# Mutating a nanobody against a bacterial DUF4325 domain-containing protein

Target, a DUF4325 domain-containing protein: MTTINDAMNEIKIGDVLHSSFAVSTEQGEMIFKLISNYFTQDNQVAVDFTNVDLIVSTFLNAAIGQLYGEYTTDYIQKHLTIENMSNEDLQVLKLVTDRAKEYFKDKRGFDNVFKKNFPNAEE

Starting nanobody (numbered sequentially, not by an antibody scheme): QVQLVESGGGLAQAGGSLRLSCAASGRTSGFKVFAWFRQPPGKEREFVAAGRVSSSDTYYADSVKGRFTISRDNAKNTVYLQMNSLKPEDTAVYYCAAIRGGSRNSGSRLTYWGQGTQVTVSS

Computed backbone of the complex, before any changes:
Amino acid sequence: MTTINDAMNEIKIGDVLHSSFAVSTEQGEMIFKLISNYFTQDNQVAVDFTNVDLIVSTFLNAAIGQLYGEYTTDYIQKHLTIENMSNEDLQVLKLVTDRAKEYFKDKRGFDNVFKKNFPNAEE
Amino acid sequence: QVQLVESGGGLAQAGGSLRLSCAASGRTSGFKVFAWFRQPPGKEREFVAAGRVSSSDTYYADSVKGRFTISRDNAKNTVYLQMNSLKPEDTAVYYCAAIRGGSRNSGSRLTYWGQGTQVTVSS
Repeated sequence: MTTINDAMNEIKIGDVLHSSFAVSTEQGEMIFKLISNYFTQDNQVAVDFTNVDLIVSTFLNAAIGQLYGEYTTDYIQKHLTIENMSNEDLQVLKLVTDRAKEYFKDKRGFDNVFKKNFPNAEE
Repeated sequence: QVQLVESGGGLAQAGGSLRLSCAASGRTSGFKVFAWFRQPPGKEREFVAAGRVSSSDTYYADSVKGRFTISRDNAKNTVYLQMNSLKPEDTAVYYCAAIRGGSRNSGSRLTYWGQGTQVTVSS
């Protein structure tokens, strides 16, 4: 198996999807798995949106939003780079990631209330 | 400027058909993608179908594959959504979208939205 362990590994969305449309959960899951593989090796990765003509929140939630269920915001910010996304699409991504952070915080809130004596509440 | 106007919505019976139209006017040169989205009652807007202007490439949400067909008439700047085998779950406000700019990215990529047309499918 050949692995690129240089300073920046790259996922070219259009090449991986064989499409200029990034529009489905299934497509997002493909990208999520690739990003996760780099993260389990503690590698950085760039996700490149060159030649992608349509990006929707369903795709971004599956590809990027899910990461917030397994990794901290600080980890993601240090290991994931987004390239060649328009300002409009970055605004959609921000909405997706903000909602993902809140969703996963709320899921952990139930567990903290149940244990109630643990001093590790997160907000 | 650009204006998108949807038409063809209305009431249908389950199993029936409707054809939506989206007429684009104004500065329509440079559009790369036409798409349909819908917003069911009480839910977020969701992707339905997309087509590339320069080719026959199309993509459909899984929930509509095999039932809905996107098409376009470039001479009329009009996009269509043929909806067959309608289900009550297809009840939504349907929005046309057009995307200018694109895969070279940066700055000028914009999504334009129509005002929407109501589709109601009774059981």

Every structure and outcome here was predicted by computation, and none was measured in an assay.

## Leu110Phe

Leu110, in the binder's CDR3, only grazed target Glu88. Following Leu110Phe, the target was predicted to be bound about as well as by the running best, the starting design. The ring made equally little contact, and the mutation was not kept.

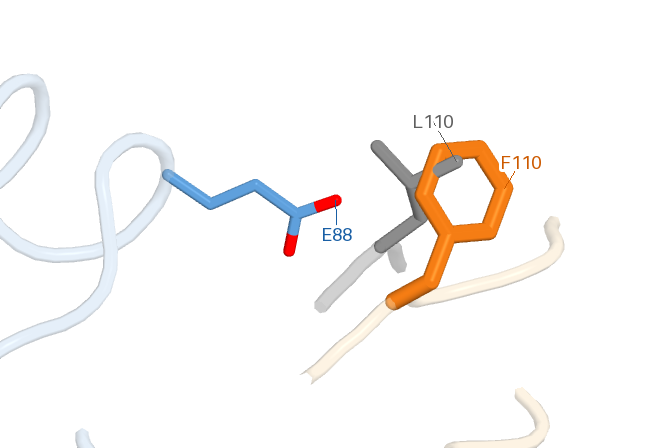
Leu110Phe beside target Glu88, with the old side chain gray, the new one orange and the target blue. Throughout, dashed lines are the polar contacts of just the one model drawn; only those that persist from model to model count as bonds in the text.

## Asn105Asp

Asn105 in CDR3 lay against target Asn84 and hydrogen-bonded to its backbone. In the Asn105Asp variant, predicted recognition roughly equaled that of the running best, which stayed unchanged. Aspartate held no lasting contact, suggesting that the original interaction contributed little.

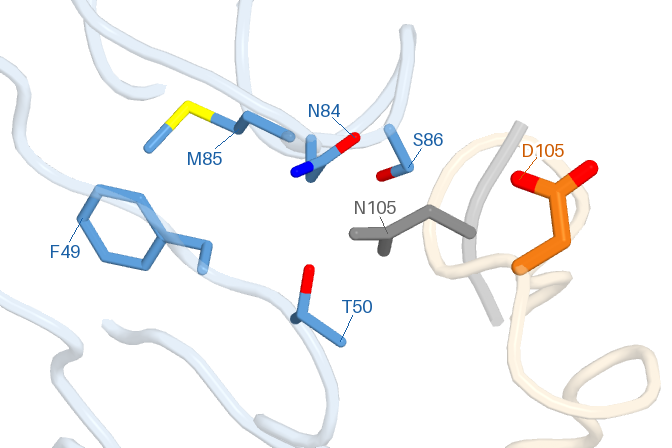
Asn105Asp with target Asn84, Met85 and Ser86.

## Arg52Lys, Arg109Tyr and Thr111His

Arg52 in CDR2 hydrogen-bonded to target Ser20 and formed a salt bridge with Asp53. In CDR3, Arg109 bonded to the backbone of target Val52 and Asp53 and paired with Asp89, while Thr111 held target Glu88 through backbone and side-chain hydrogen bonds.

The computed verdict was a greatly impaired binder. It could not be placed reliably on the target. Disrupting several polar contacts at once may explain this, but no single mutation could be blamed.

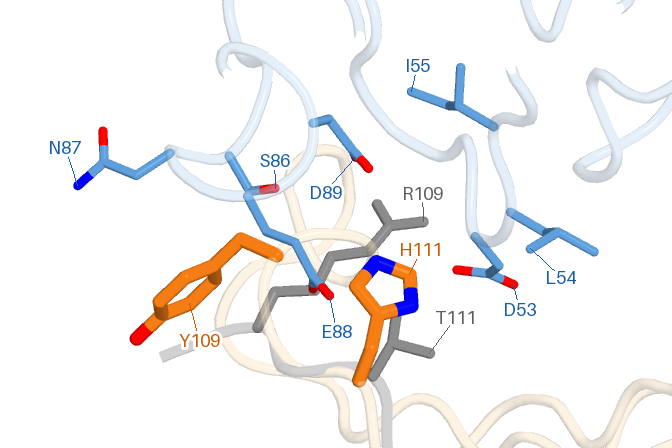
Arg109Tyr and Thr111His overlaid on the earlier pose, near target Asp53, Glu88 and Asp89.

## Gly107Leu

Gly107 in CDR3 had no persistent target contact. With Gly107Leu, the binder was predicted to be on par with the running best. Leucine reached target Asn84, but covering this polar residue apparently added little, and glycine stayed.

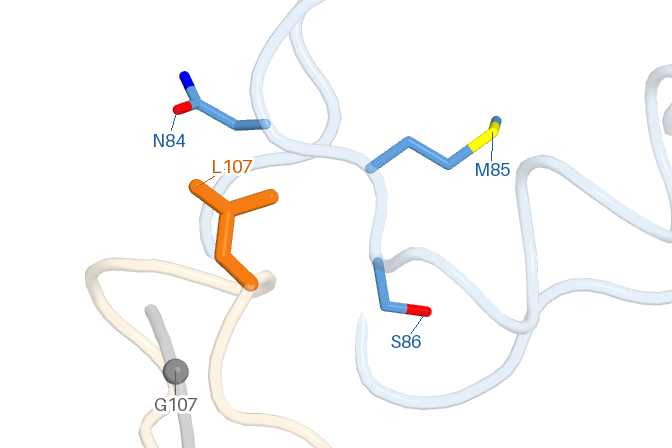
Gly107Leu near target Asn84, Met85 and Ser86, with the old binder overlaid on the new pose.

## Arg52Tyr, Asp57Ser and Arg109Ile

This variant replaced both arginines that engaged target Asp53, along with CDR2's Asp57, which had no stable partner. Predicted binding was severely impaired, and no dependable binding mode emerged. Losing two positive charges beside an acidic patch was a plausible cause, though the mutations were not separated.

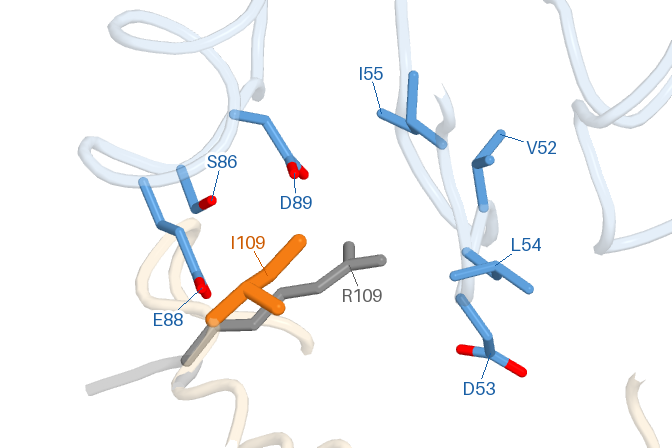
Arg109Ile overlaid on the earlier pose, near target Val52, Asp53 and Asp89.

## Arg109Asp

This mutation reversed the charge of the CDR3 residue that paired with target Asp89. With Arg109Asp introduced, modelled affinity fell. The binder's placement became uncertain, probably because the new carboxylate was repelled by target Asp53 and Asp89.

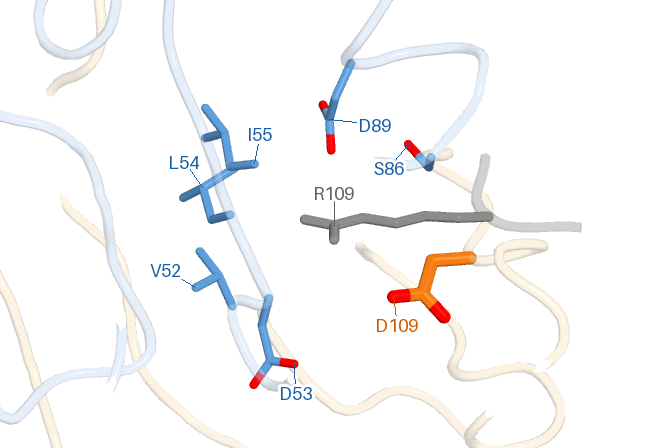
Arg109Asp with target Val52, Asp53 and Asp89.

## Ile99Trp, Asn105Tyr and Leu110Tyr

In CDR3, Ile99 rested on target Leu54, Asn105 contacted target Asn84, and Leu110 skimmed target Glu88. Following these mutations, the target was predicted to be bound far worse than by the running best. No convincing complex formed in the model. Three large aromatics may have crowded the interface or reshaped the loop.

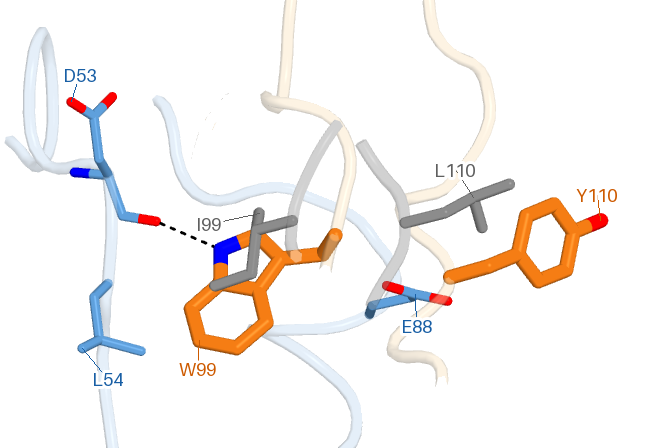
Ile99Trp and Leu110Tyr with target Asp53, Leu54 and Glu88.

## Val33Ile

Val33 in CDR1 sat against target Phe21 and Asp53. In the Val33Ile variant, computed recognition about matched the running best. Isoleucine touched the same residues, so its extra carbon seemed to fit without helping, and it was not adopted.

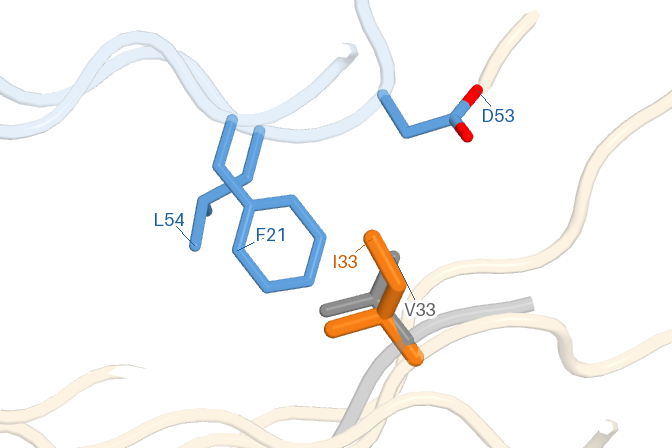
Val33Ile with target Phe21, Asp53 and Leu54.

## Arg109Pro

Proline replaced the CDR3 arginine that bonded to target Asp89 and the Val52 and Asp53 backbone. The predicted verdict was an equivalent binder, leaving the running best in place.

Pro109 only brushed target Glu88, but binder Leu110 gained a backbone hydrogen bond to that glutamate. Either this compensated or the arginine's contacts were dispensable. Both readings suggested that Arg109Asp had suffered from more than the loss of arginine.

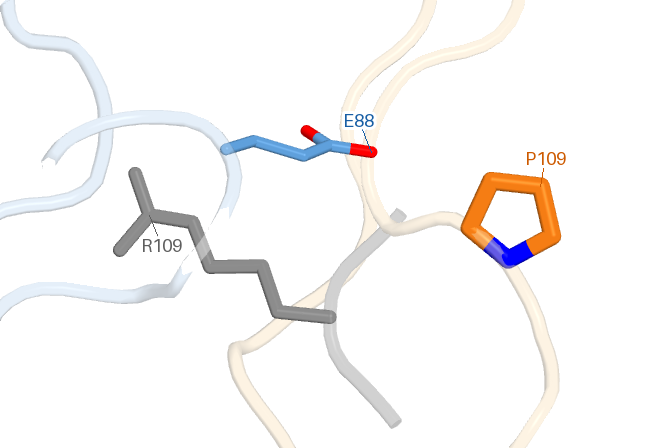
Arg109Pro near target Glu88, with the old binder overlaid on the new pose.

## Thr111Leu

Thr111 in CDR3 gripped target Glu88 with both its backbone and its hydroxyl. Thr111Leu gave a far poorer predicted binder than the running best, with no well-defined position on the target. Leucine lacks the hydroxyl and is also larger, so either difference could have been responsible.

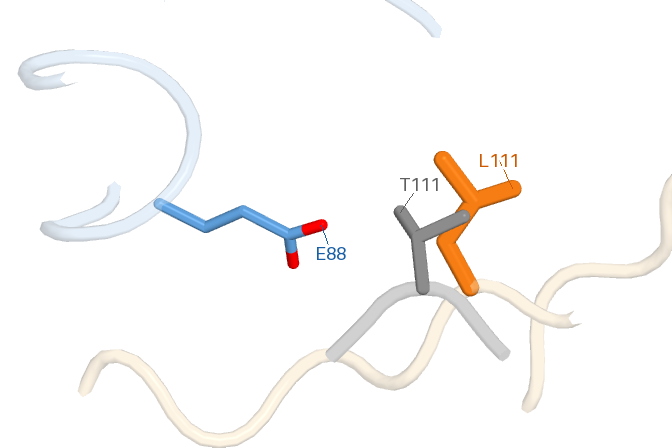
Thr111Leu beside target Glu88.

## Thr111Val

Valine has nearly threonine's shape, with a methyl replacing the hydroxyl that bonded to target Glu88. Under Thr111Val, predicted binding was greatly impaired. The complex was again unresolved. With size largely excluded, the missing hydrogen bond became the likeliest explanation for both Thr111 substitutions tested alone.

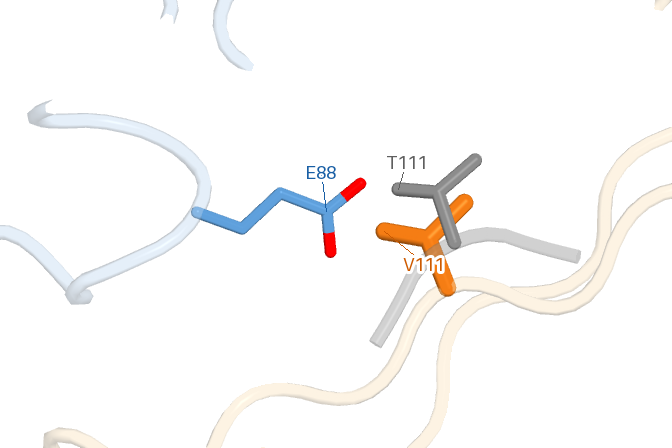
Thr111Val beside target Glu88.

## Ala50Tyr

The methyl of Ala50 in CDR2 lay against target Phe21. With Ala50Tyr introduced, expected affinity fell sharply. No reliable arrangement was found, probably because tyrosine needed the space occupied by the target's ring.

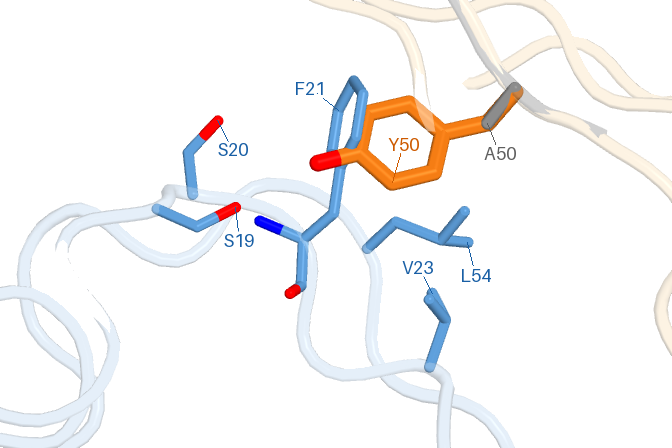
Ala50Tyr overlaid on the earlier pose, near target Phe21, Val23 and Leu54.

## Val33Tyr, Tyr59Trp and Gly102Leu

Binder Val33 touched target Phe21 and Asp53, CDR2's Tyr59 leaned on target Phe21 and Val23, and CDR3's Gly102 just reached target Asp53. Following these mutations, the target was predicted to be bound much worse than by the running best. The model settled on no clear placement. All three residues grew, so crowding was plausible, but its source could not be isolated.

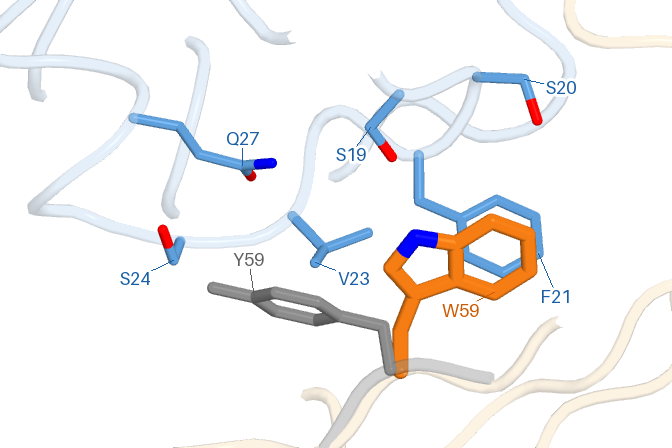
Tyr59Trp overlaid on the earlier pose, near target Phe21, Val23 and Gln27.

## Val33Asp

Here a carboxylate replaced the CDR1 valine next to target Phe21 and Asp53. In the Val33Asp variant, modelled recognition was poorer than in the running best. Its contacts could not be assigned with confidence, but repulsion from target Asp53 was a likely cause.

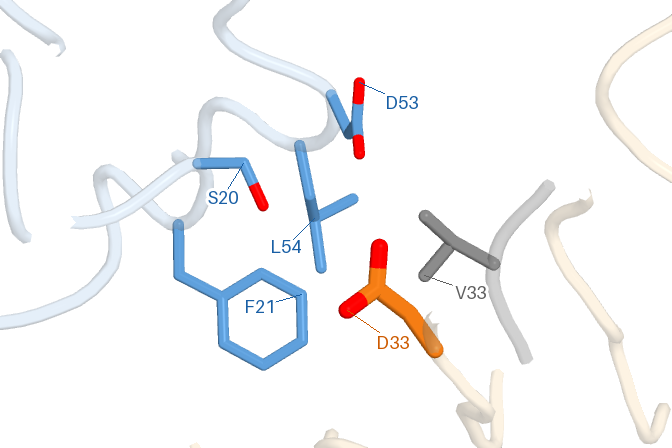
Val33Asp with target Ser20, Phe21, Asp53 and Leu54.

## Val33Ser

The same valine, against target Phe21 and Asp53, became a small, neutral, polar residue. The computed verdict was a greatly improved binder, and Val33Ser became the running best.

Serine kept both contacts and added a hydrogen bond to target Asp53. A donor probably suited that carboxylate better than the hydrocarbon of valine or isoleucine, or the like charge of aspartate.

The wider interface also shifted, so that bond may not have been the whole reason. Binder Phe37, Arg52 and Tyr59 gained packing against target Leu54, Ser20 and Gln27, respectively. Meanwhile, binder Glu44 lost its salt bridge to target Arg99, and binder Phe47 and Ile99 came away from target Val56 and Leu54.

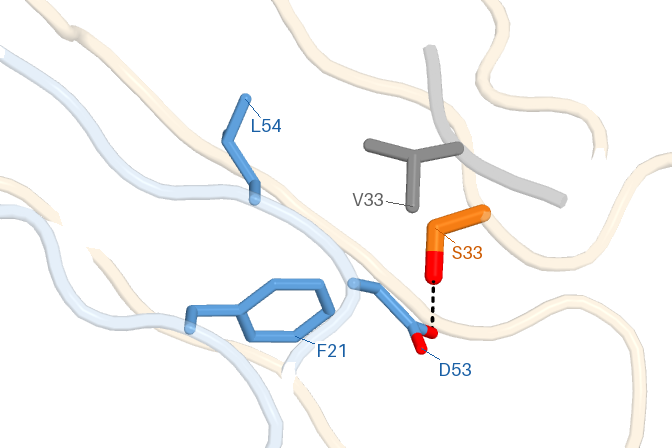
Val33Ser with target Phe21, Asp53 and Leu54.

## Lys32Arg, Asp57Glu and Arg109Thr

In the Val33Ser background, all three residues made only glancing contacts: CDR1's Lys32 with target Asp53, CDR2's Asp57 with target Phe21, and CDR3's Arg109 with target Val52, Ser86 and Glu88. The variant was predicted to be a better binder than the running best, and all three mutations were kept.

Arg32 pressed against target Asp53 and formed a salt bridge. Glu57 lay along target Ser19, Ser20 and Phe21, hydrogen-bonding to both serines and the Ser20 backbone. Thr109 touched the target only lightly. The longer reach of arginine and glutamate may have helped, but no mutation could be credited individually.

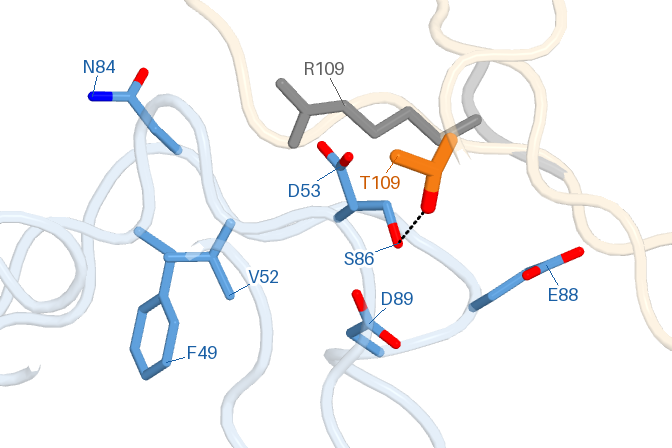
Arg109Thr with target Asp53, Ser86, Glu88 and Asp89.

## The design with Lys32Arg, Val33Ser, Asp57Glu and Arg109Thr

The overall best design carried these four mutations. It had a confidently modelled interface and was predicted to bind far better than the start.

Final sequence: QVQLVESGGGLAQAGGSLRLSCAASGRTSGFRSFAWFRQPPGKEREFVAAGRVSSSETYYADSVKGRFTISRDNAKNTVYLQMNSLKPEDTAVYYCAAIRGGSRNSGSTLTYWGQGTQVTVSS

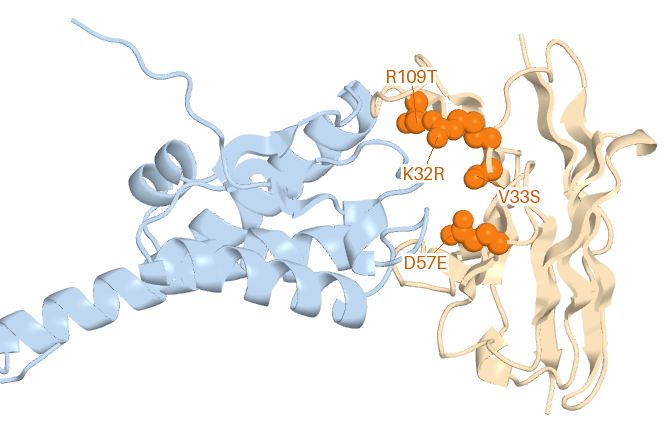
The final complex, with the target pale blue, the binder pale orange and the mutated side chains as orange spheres.

## What this target wants from a binder

The predictions favored surrounding target Asp53 with positive charges and hydrogen-bond donors, supplied by binder Arg32, Ser33 and Arg52. Serine at 33 was the only gain traced to a single mutation. They also favored keeping binder Thr111, whose hydroxyl engaged target Glu88.

Around target Phe21, the preferred design had a small Ala50, an aromatic Tyr59 and a Glu57 long enough to reach the neighboring serines. Framework Phe37 and Phe47, never varied, covered the hydrophobic target residues Val23, Leu54 and Val56. Binder positions 105, 107, 109 and 110 each tolerated a single substitution without benefit.

The predictions disfavored aspartate at binder positions 33 and 109, hydrophobic replacements for Thr111, a large ring at 50, and combinations that added several bulky residues or removed both Arg52 and Arg109.